# Fitting a helical minibinder to a Flavobacteriales immunity protein

The surface this binder covers is a patchwork of loops, short strands and helix edges, with aromatic side chains scattered among charged ones. It belongs to an Immunity MXAN-0049 protein domain-containing protein from Flavobacteriales, and the binder is a 67-residue, three-helix miniprotein. All structures and binding effects here come from computation, not from measurement.

Target sequence: MKYYKLKMKRRFEEEDKVLGHANGEFVPNGAFYFDRIGEGEIIENAPVFDYFHLQSFGEEKDWEWRLQDVHGYMGEYPTHCIWYISDKLKTLLENFKIAPKYHFYETRLLYKGEKLKYWIFQFPIDYFLNVNYEKSFFSIPNENILLNFRNREEFLSVFRAEYRRTKKKLVTKTICFTDSYDLLANNIDILCSERLKQSIEENNIAGFEFSELDYEVVVG

Starting binder: MEKTAEELAVDFEEAARNGGSFAELVDILEAFVNEVKRSKKKLNPEFVEEMKKSMEKEIDKLREKFE

Here is the predicted structure of the unmutated complex.
Amino acid sequence: MKYYKLKMKRRFEEEDKVLGHANGEFVPNGAFYFDRIGEGEIIENAPVFDYFHLQSFGEEKDWEWRLQDVHGYMGEYPTHCIWYISDKLKTLLENFKIAPKYHFYETRLLYKGEKLKYWIFQFPIDYFLNVNYEKSFFSIPNENILLNFRNREEFLSVFRAEYRRTKKKLVTKTICFTDSYDLLANNIDILCSERLKQSIEENNIAGFEFSELDYEVVVG
Amino acid sequence: MEKTAEELAVDFEEAARNGGSFAELVDILEAFVNEVKRSKKKLNPEFVEEMKKSMEKEIDKLREKFE
């Protein structure tokens, strides 16, 4: 199965709209829920989170927000969640296999005086449970030595030691996943299957960009 | 100086989520602070301070564990 790196698009040729980030500062009791969601707890009976609004780091102006199907976050939000998504994108994703744990939380996005249905996408949760470290291979930058690890703890120990020594991360050569999925994460990237990429493009989902992998992906 | 403050904040979140070491998170926070100083006219100081505090809180969690 072919995979692509999946990232949020950050730069646009048009300069008349500002890309915003979702801020949930006005959600009643938001911190209570967001802290739990950010730590990986799946909350089955969460309320509708009413409401988020778009915000940026930039100078406040009388400008128009660029509304996308995927946004990042700022301010008050579940830490470690990366994407705030439209109802269109949420509905699309329900047709795909997403690894290994995830959840959607209904929200309202205040945009131009209207409340739009948007979702917190709780993903990735415990991504490392889907990684077979014994069959994954890494190298030290600019070296020909392949490394593999017994488990996540050994990987992290070496990863952190090498960063301390060189200020560079281990280079990924092969990532082995324990199962095949359409949307999944490893320690450096979010990956999507070709099938998911095609559906995103065919349905005109705004806000993603794709790139080729520079490492091998296997399942086992 | 290739990355914006926003990009460095994203790098921090990613590193923290992916088991980044105390050293990596401190390096990213320092880069963020330096970029904010260099690019003051582009940034809202209230939101910059809020982000800085969030990063410091995450680093403090790791300092207690010494990993």
């Amino acid at each position: 199965m072919k995979y692509y790196k999946l990232k949020m698009k950050r730069r646009f040729e048009e300069e008349d709209k500002v890309l915003g980030h979702a801020n949930g500062e006005f959600v009643p009791n938001g911190a209570f829920y967001f802290d739990r969601i950010g730590e990986g707890e799946i909350i089955e009976n969460a309320p509708v989170f009413d409401y988020f609004h778009l915000q940026s780091f930039g100078e406040e102006k009388d400008w128009e927000w660029r509304l996308q199907d995927v946004h990042g976050y700022m301010g008050e939000y579940p830490t470690h969640c990366i994407w705030y998504i439209s109802d269109k994108l949420k509905t699309l994703l329900e047709n795909f296999k997403i690894a290994p744990k995830y959840h959607f939380y209904e929200t309202r996005l205040l945009y131009k005086g209207e409340k739009l249905k948007y979702w917190i996408f709780q993903f990735p949760i415990d991504y490392f449970l889907n990684v077979n470290y014994e069959k994954s291979f890494f190298s030290i930058p600019n070296e020909n030595i392949l490394l593999n690890f017994r488990n996540r703890e050994e990987f992290l120990s070496v990863f952190r030691a090498e960063y301390r020594r060189t200020k560079k991360k281990l280079v990924t050569k092969t990532i082995c996943f324990t199962d095949s999925y359409d949307l999944l994460a490893n320690n450096i990237d979010i990956l999507c299957s070709e099938r998911l990429k095609q559906s995103i493009e065919e349905n005109n989902i705004a806000g993603f960009e794709f790139s080729e992998l520079d490492y091998e992906v296997v399942v086992g | 100086m290739e990355k914006t403050a926003e990009e460095l904040a994203v790098d921090f979140e990613e590193a923290a989520r992916n088991g980044g070491s105390f050293a990596e998170l401190v390096d990213i926070l320092e880069a963020f602070v330096n970029e904010v100083k260099r690019s003051k006219k582009k940034l809202n100081p209230e939101f910059v301070e809020e982000m800085k505090k969030s990063m410091e809180k995450e680093i403090d969690k790791l300092r207690e564990k010494f990993e």

Each step makes substitutions in the current lead, the best binder so far, and is compared against it.

## Step 1: Glu24→Tyr and Leu43→Trp

With Glu24→Tyr in helix 2 and Leu43→Trp in the following loop, the interface is likely worse than the starting design's. Glu24 packs against the target's Tyr163 and pairs with its Lys169, while Leu43 only grazes target Phe57. The variant has no reliable pose, so lost charge and added bulk both remain suspects. Neither substitution stays.

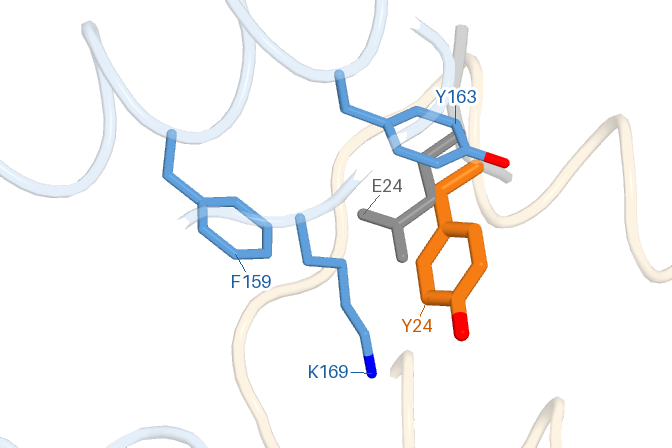
Glu24→Tyr near target Phe159, Tyr163 and Lys169, with the old side chain gray, the new one orange and target residues blue. These views use one predicted model apiece and draw its polar contacts as dashes; only those that persist from model to model count as bonds in the text.

## Step 2: Ala5→Leu and Phe47→Asn

The Ala5→Leu, Phe47→Asn variant is predicted to engage the target more strongly than the current lead. In helix 1, Ala5 makes no steady contact, whereas leucine reaches the target's Phe57, a natural hydrophobic partner. In helix 3, Phe47 rests on target Gln55 and Met74. Asparagine gives up Met74, touches Phe57 and hydrogen-bonds to Gln55 and the Ser56 backbone. Either substitution could explain the gain, and both carry forward.

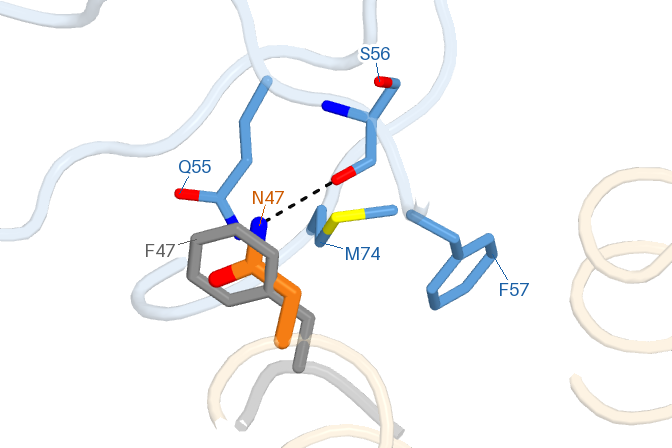
Phe47→Asn with target Gln55, Ser56, Phe57 and Met74.

## Step 3: Val10→Met

With Val10→Met in helix 1, the binder's modelled hold is stronger. Valine packs against the target's Arg10, and methionine extends that contact to Met8 and His21. A longer, flexible side chain probably fills this patch better. Met10 joins the lead.

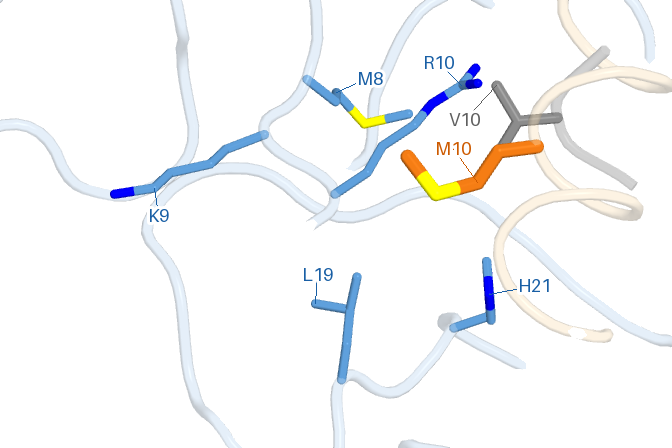
Val10→Met with target Met8, Arg10 and His21.

## Step 4: Asn44→Tyr

The Asn44→Tyr variant is a weaker predicted binder than the current lead. This loop position keeps its backbone hydrogen bond to target Phe57, and the new ring packs on target Glu59. Elsewhere, binder Asn18 loses its bond to target Asn187, and binder Glu50 sits near the like-charged target Glu76. Those shifts may outweigh the added packing. Asn44 stays.

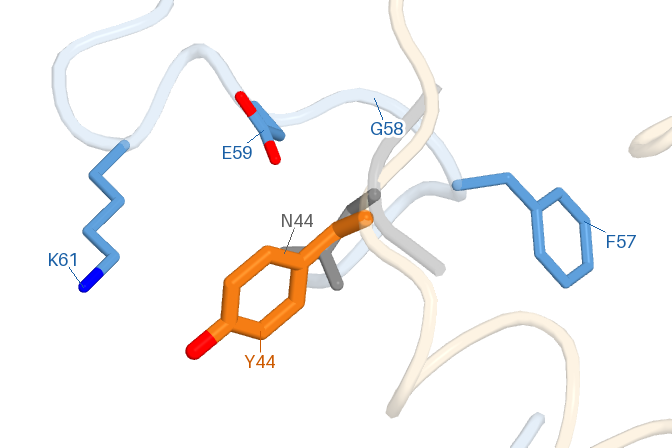
Asn44→Tyr beside target Phe57, Gly58 and Glu59.

## Step 5: Glu6→Met, Asn18→Gln and Phe32→Arg

Combining Glu6→Met and Asn18→Gln in helix 1 with Phe32→Arg in helix 2 gives an interface that is likely far worse. In the lead, Glu6 hydrogen-bonds to target Ser56, Asn18 bonds to the target's Asn187 backbone, and both Glu6 and Phe32 pack on target Phe57. No dependable pose emerges for the variant. A charge in that hydrophobic packing could be costly, but the effects cannot be separated. All are dropped.

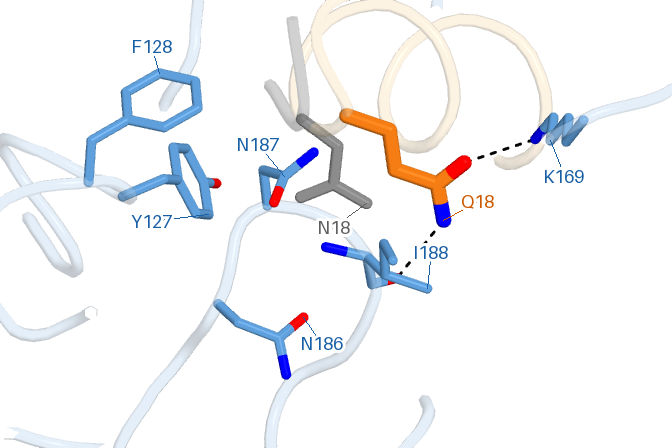
Asn18→Gln near target Asn186, Asn187 and Ile188.

## Step 6: Glu7→Asp, Asn47→Leu and Glu50→Lys

The variant with Glu7→Asp, Asn47→Leu and Glu50→Lys engages the target more strongly in the model. In helix 1, Glu7 forms a salt bridge with target Arg11, while the shorter aspartate pairs with Arg10 as well. In helix 3, Leu47 trades a hydrogen bond to the target's Ser56 backbone for packing on Phe57, still touching Gln55.

Glu50 bonds to target Gln55 but lies near the target's acidic Glu25. Lysine removes that repulsion and pairs with target Glu76. Better charge matching and packing may both help, and the whole set carries forward.

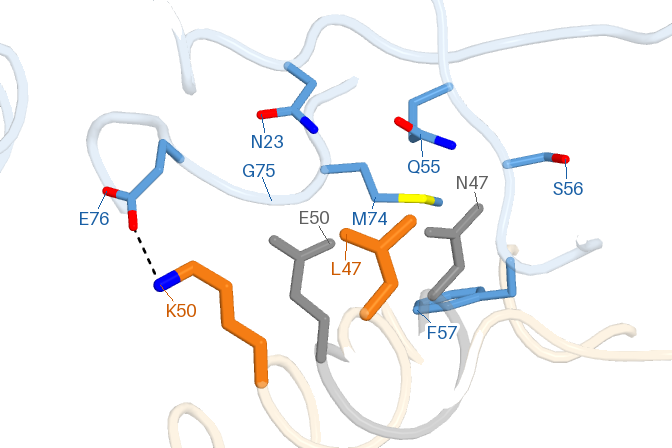
Asn47→Leu and Glu50→Lys with target Gln55, Phe57, Gly75 and Glu76.

## Step 7: Ala16→Gly and Leu47→Tyr

With Ala16→Gly and Leu47→Tyr, the computed hold is weaker. Position 16 in helix 1 only brushes target His80 either way, though glycine tends to destabilize helices. Tyr47 hydrogen-bonds to target Glu25 and Gln55 but loses leucine's contact with Phe57. Either cost could outweigh the new bonds, and the lead stands.

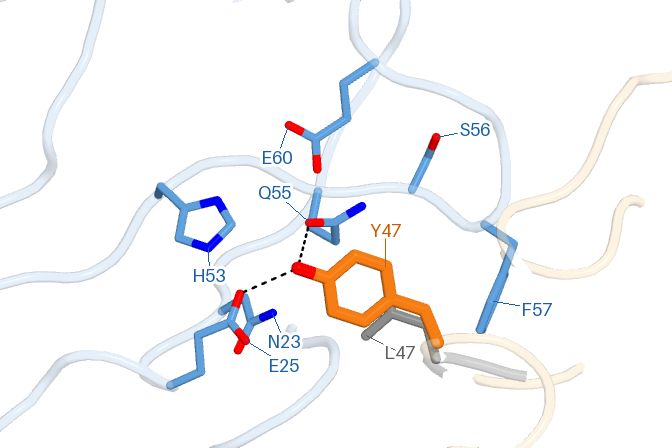
Leu47→Tyr with target Glu25, Gln55 and Phe57.

## Step 8: Glu13→Ala, Arg17→Glu and Phe66→Ala

The Glu13→Ala, Arg17→Glu, Phe66→Ala variant is expected to be a far weaker binder. In helix 1, Glu13 hydrogen-bonds to the target's Tyr77 and His80 backbone, which alanine cannot do. Arg17 lies across target His80, Ile82 and Pro124, while glutamate reaches only His80, adding a hydrogen bond. Helix 3's Phe66 loses a faint contact with target Arg160. The helix 1 losses seem the likelier cause, though nothing isolates them. None is kept.

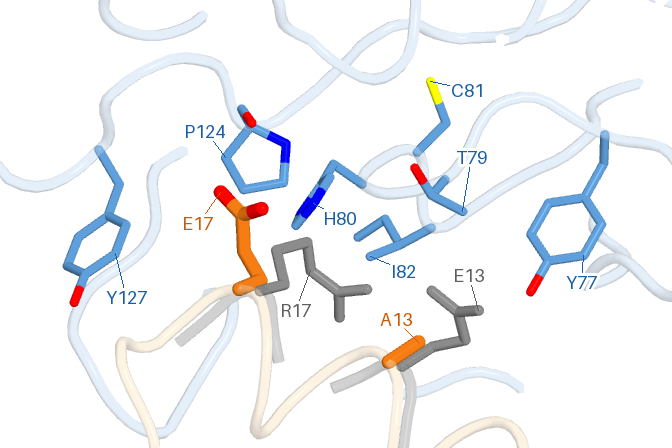
Arg17→Glu and Glu13→Ala with target Tyr77, His80, Ile82 and Pro124.

## Step 9: Leu5→Gln and Glu14→Ala

With Leu5→Gln and Glu14→Ala, both in helix 1, the interface is likely far worse. Leu5's hydrophobic contact with target Phe57 passes to a polar side chain, and alanine cannot make Glu14's salt bridge to target Arg10. The variant's pose is too uncertain to say more, and both are discarded.

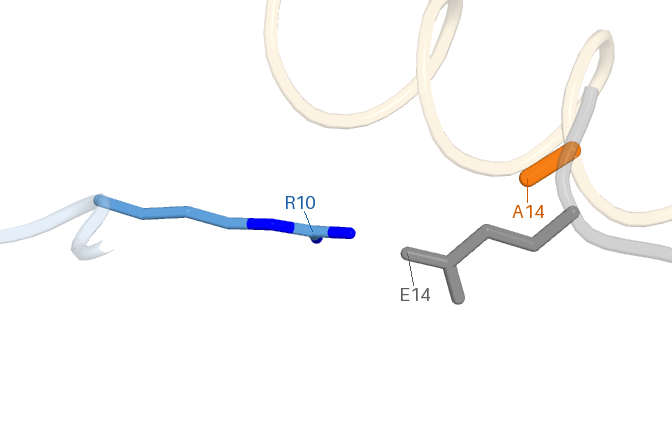
Glu14→Ala near target Arg10, with the variant laid onto the earlier design's pose.

## Step 10: Leu5→Tyr and Lys42→Asp

The Leu5→Tyr, Lys42→Asp variant is predicted to engage the target far less strongly. Tyr5 still packs on target Phe57, but binder Glu6 loses its bond to that residue's backbone. In the loop, Lys42 holds target Glu59 through a salt bridge and a backbone hydrogen bond. Aspartate, sharing Glu59's charge, loses both. Crowding or repulsion could be responsible, and the lead is unchanged.

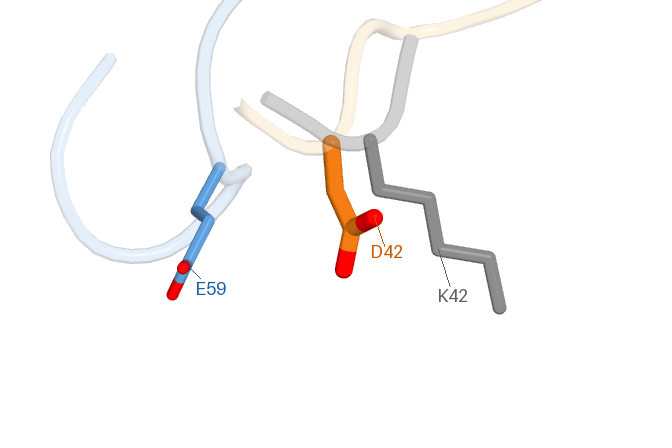
Lys42→Asp beside target Glu59.

## Step 11: Glu6→Tyr, Asp11→Glu and Leu47→Gln

With Glu6→Tyr, Asp11→Glu and Leu47→Gln, the modelled hold is weaker. In helix 1, Tyr6 spreads over target Met8, Arg10, His21 and Phe57, swapping a hydrogen bond to Phe57's backbone for one to Tyr73's. Glu11 loses aspartate's salt bridge to target Arg10, and binder Met10 loses that arginine too. Gln47 keeps its packing and adds a bond to target Gln55. Disruption around Arg10 may explain the decline. None is retained.

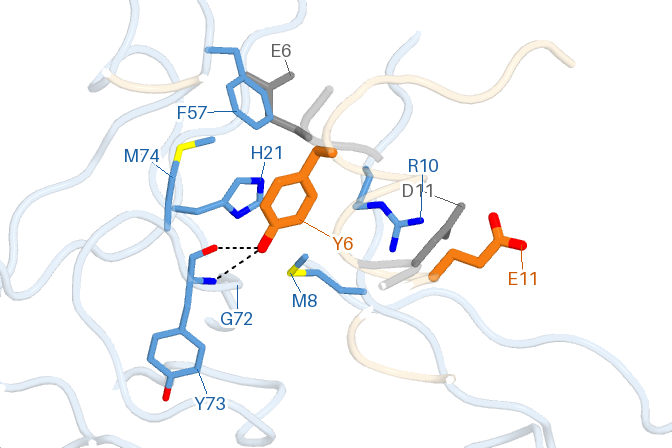
Glu6→Tyr and Asp11→Glu with target Met8, Arg10, His21, Phe57 and Tyr73.

## Step 12: Leu5→Phe

The Leu5→Phe variant is a far weaker predicted binder. Phenylalanine packs on target Phe57 just as leucine does, but binder Val48 loses its own contact there. The ring probably crowds this shared site, which would also fit the tyrosine result. Leu5 stays.

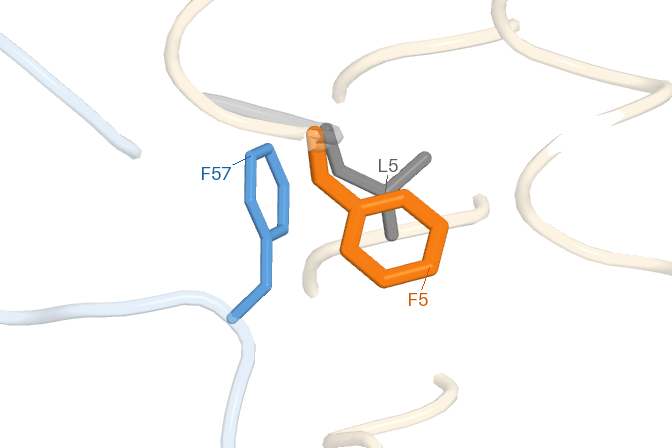
Leu5→Phe against target Phe57.

## Step 13: Lys50→Tyr

With Lys50→Tyr in helix 3, the interface is likely about equal to the current lead's. Tyrosine keeps the packing on target Gly75 and Glu76 without the salt bridge, suggesting that a positive charge is optional here. Lys50 remains.

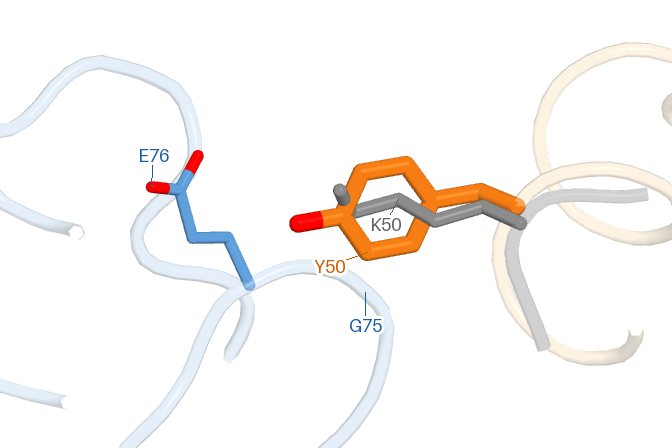
Lys50→Tyr with target Gly75 and Glu76.

## Step 14: Lys42→Met

The Lys42→Met variant is computed to engage the target about as strongly as the current lead. Methionine loses the packing and salt bridge with target Glu59 but, unlike aspartate, preserves the backbone hydrogen bond. That bond may matter more than the charge pair. Lys42 is kept.

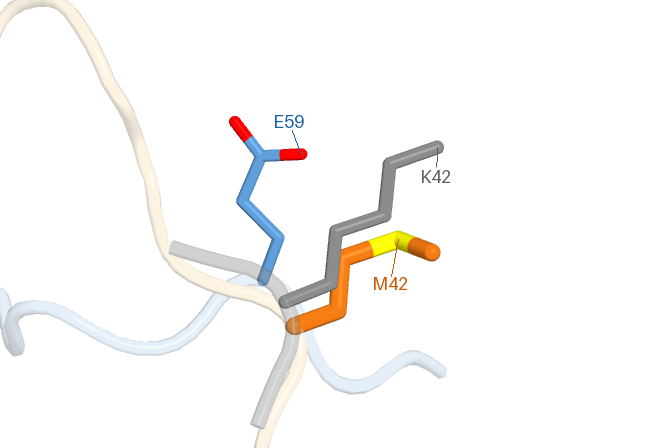
Lys42→Met beside target Glu59.

## Step 15: Ala9→Ser

With Ala9→Ser in helix 1, the predicted hold is essentially unchanged. Both residues pack on target Phe57, and serine is apparently small enough to fit. Ala9 stays.

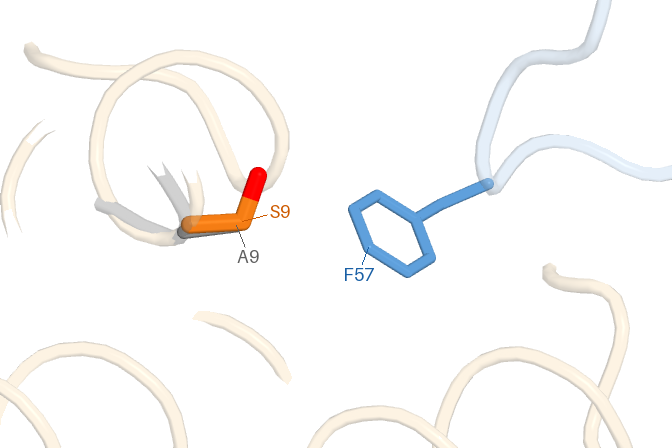
Ala9→Ser against target Phe57.

## The final design

The best design is the lead from step 6, carrying Ala5→Leu, Glu7→Asp, Val10→Met, Phe47→Leu and Glu50→Lys. It is predicted to bind far better than the start, with a confidently modelled interface.

Final binder: MEKTLEDLAMDFEEAARNGGSFAELVDILEAFVNEVKRSKKKLNPELVEKMKKSMEKEIDKLREKFE

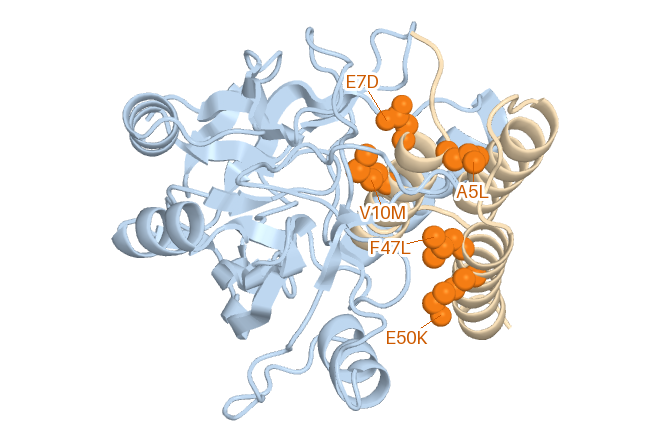
The final complex, with the target pale blue, the binder pale orange and side chains that differ from the start as orange spheres.

## What this target wants

The predictions favor snug, mostly hydrophobic packing around the target's Phe57, supplied by binder Leu5, Ala9, Phe32, Leu47, Val48 and Met51. Position 5 is particular: phenylalanine alone fares far worse than leucine, and variants containing tyrosine or glutamine also do badly.

Along helix 1, they favor methionine at position 10, against target Met8 and Arg10, and acids at 7, 11 and 14 facing the target's Arg10 and Arg11. Binder Glu13 and Arg17 cover the target's Tyr77 and His80 region, while binder Glu24 and Asp27 meet its Lys169 and Lys167. These charged residues look worth keeping, although none is tested alone.

The binder's loop appears to need its backbone bonds from positions 42 and 44 to target Glu59 and Phe57, and tyrosine at 44 is best avoided. Positions 42 and 50 accept lysine or a neutral replacement, methionine and tyrosine respectively. Acids there face the target's own glutamates and appear only in designs predicted to bind less well.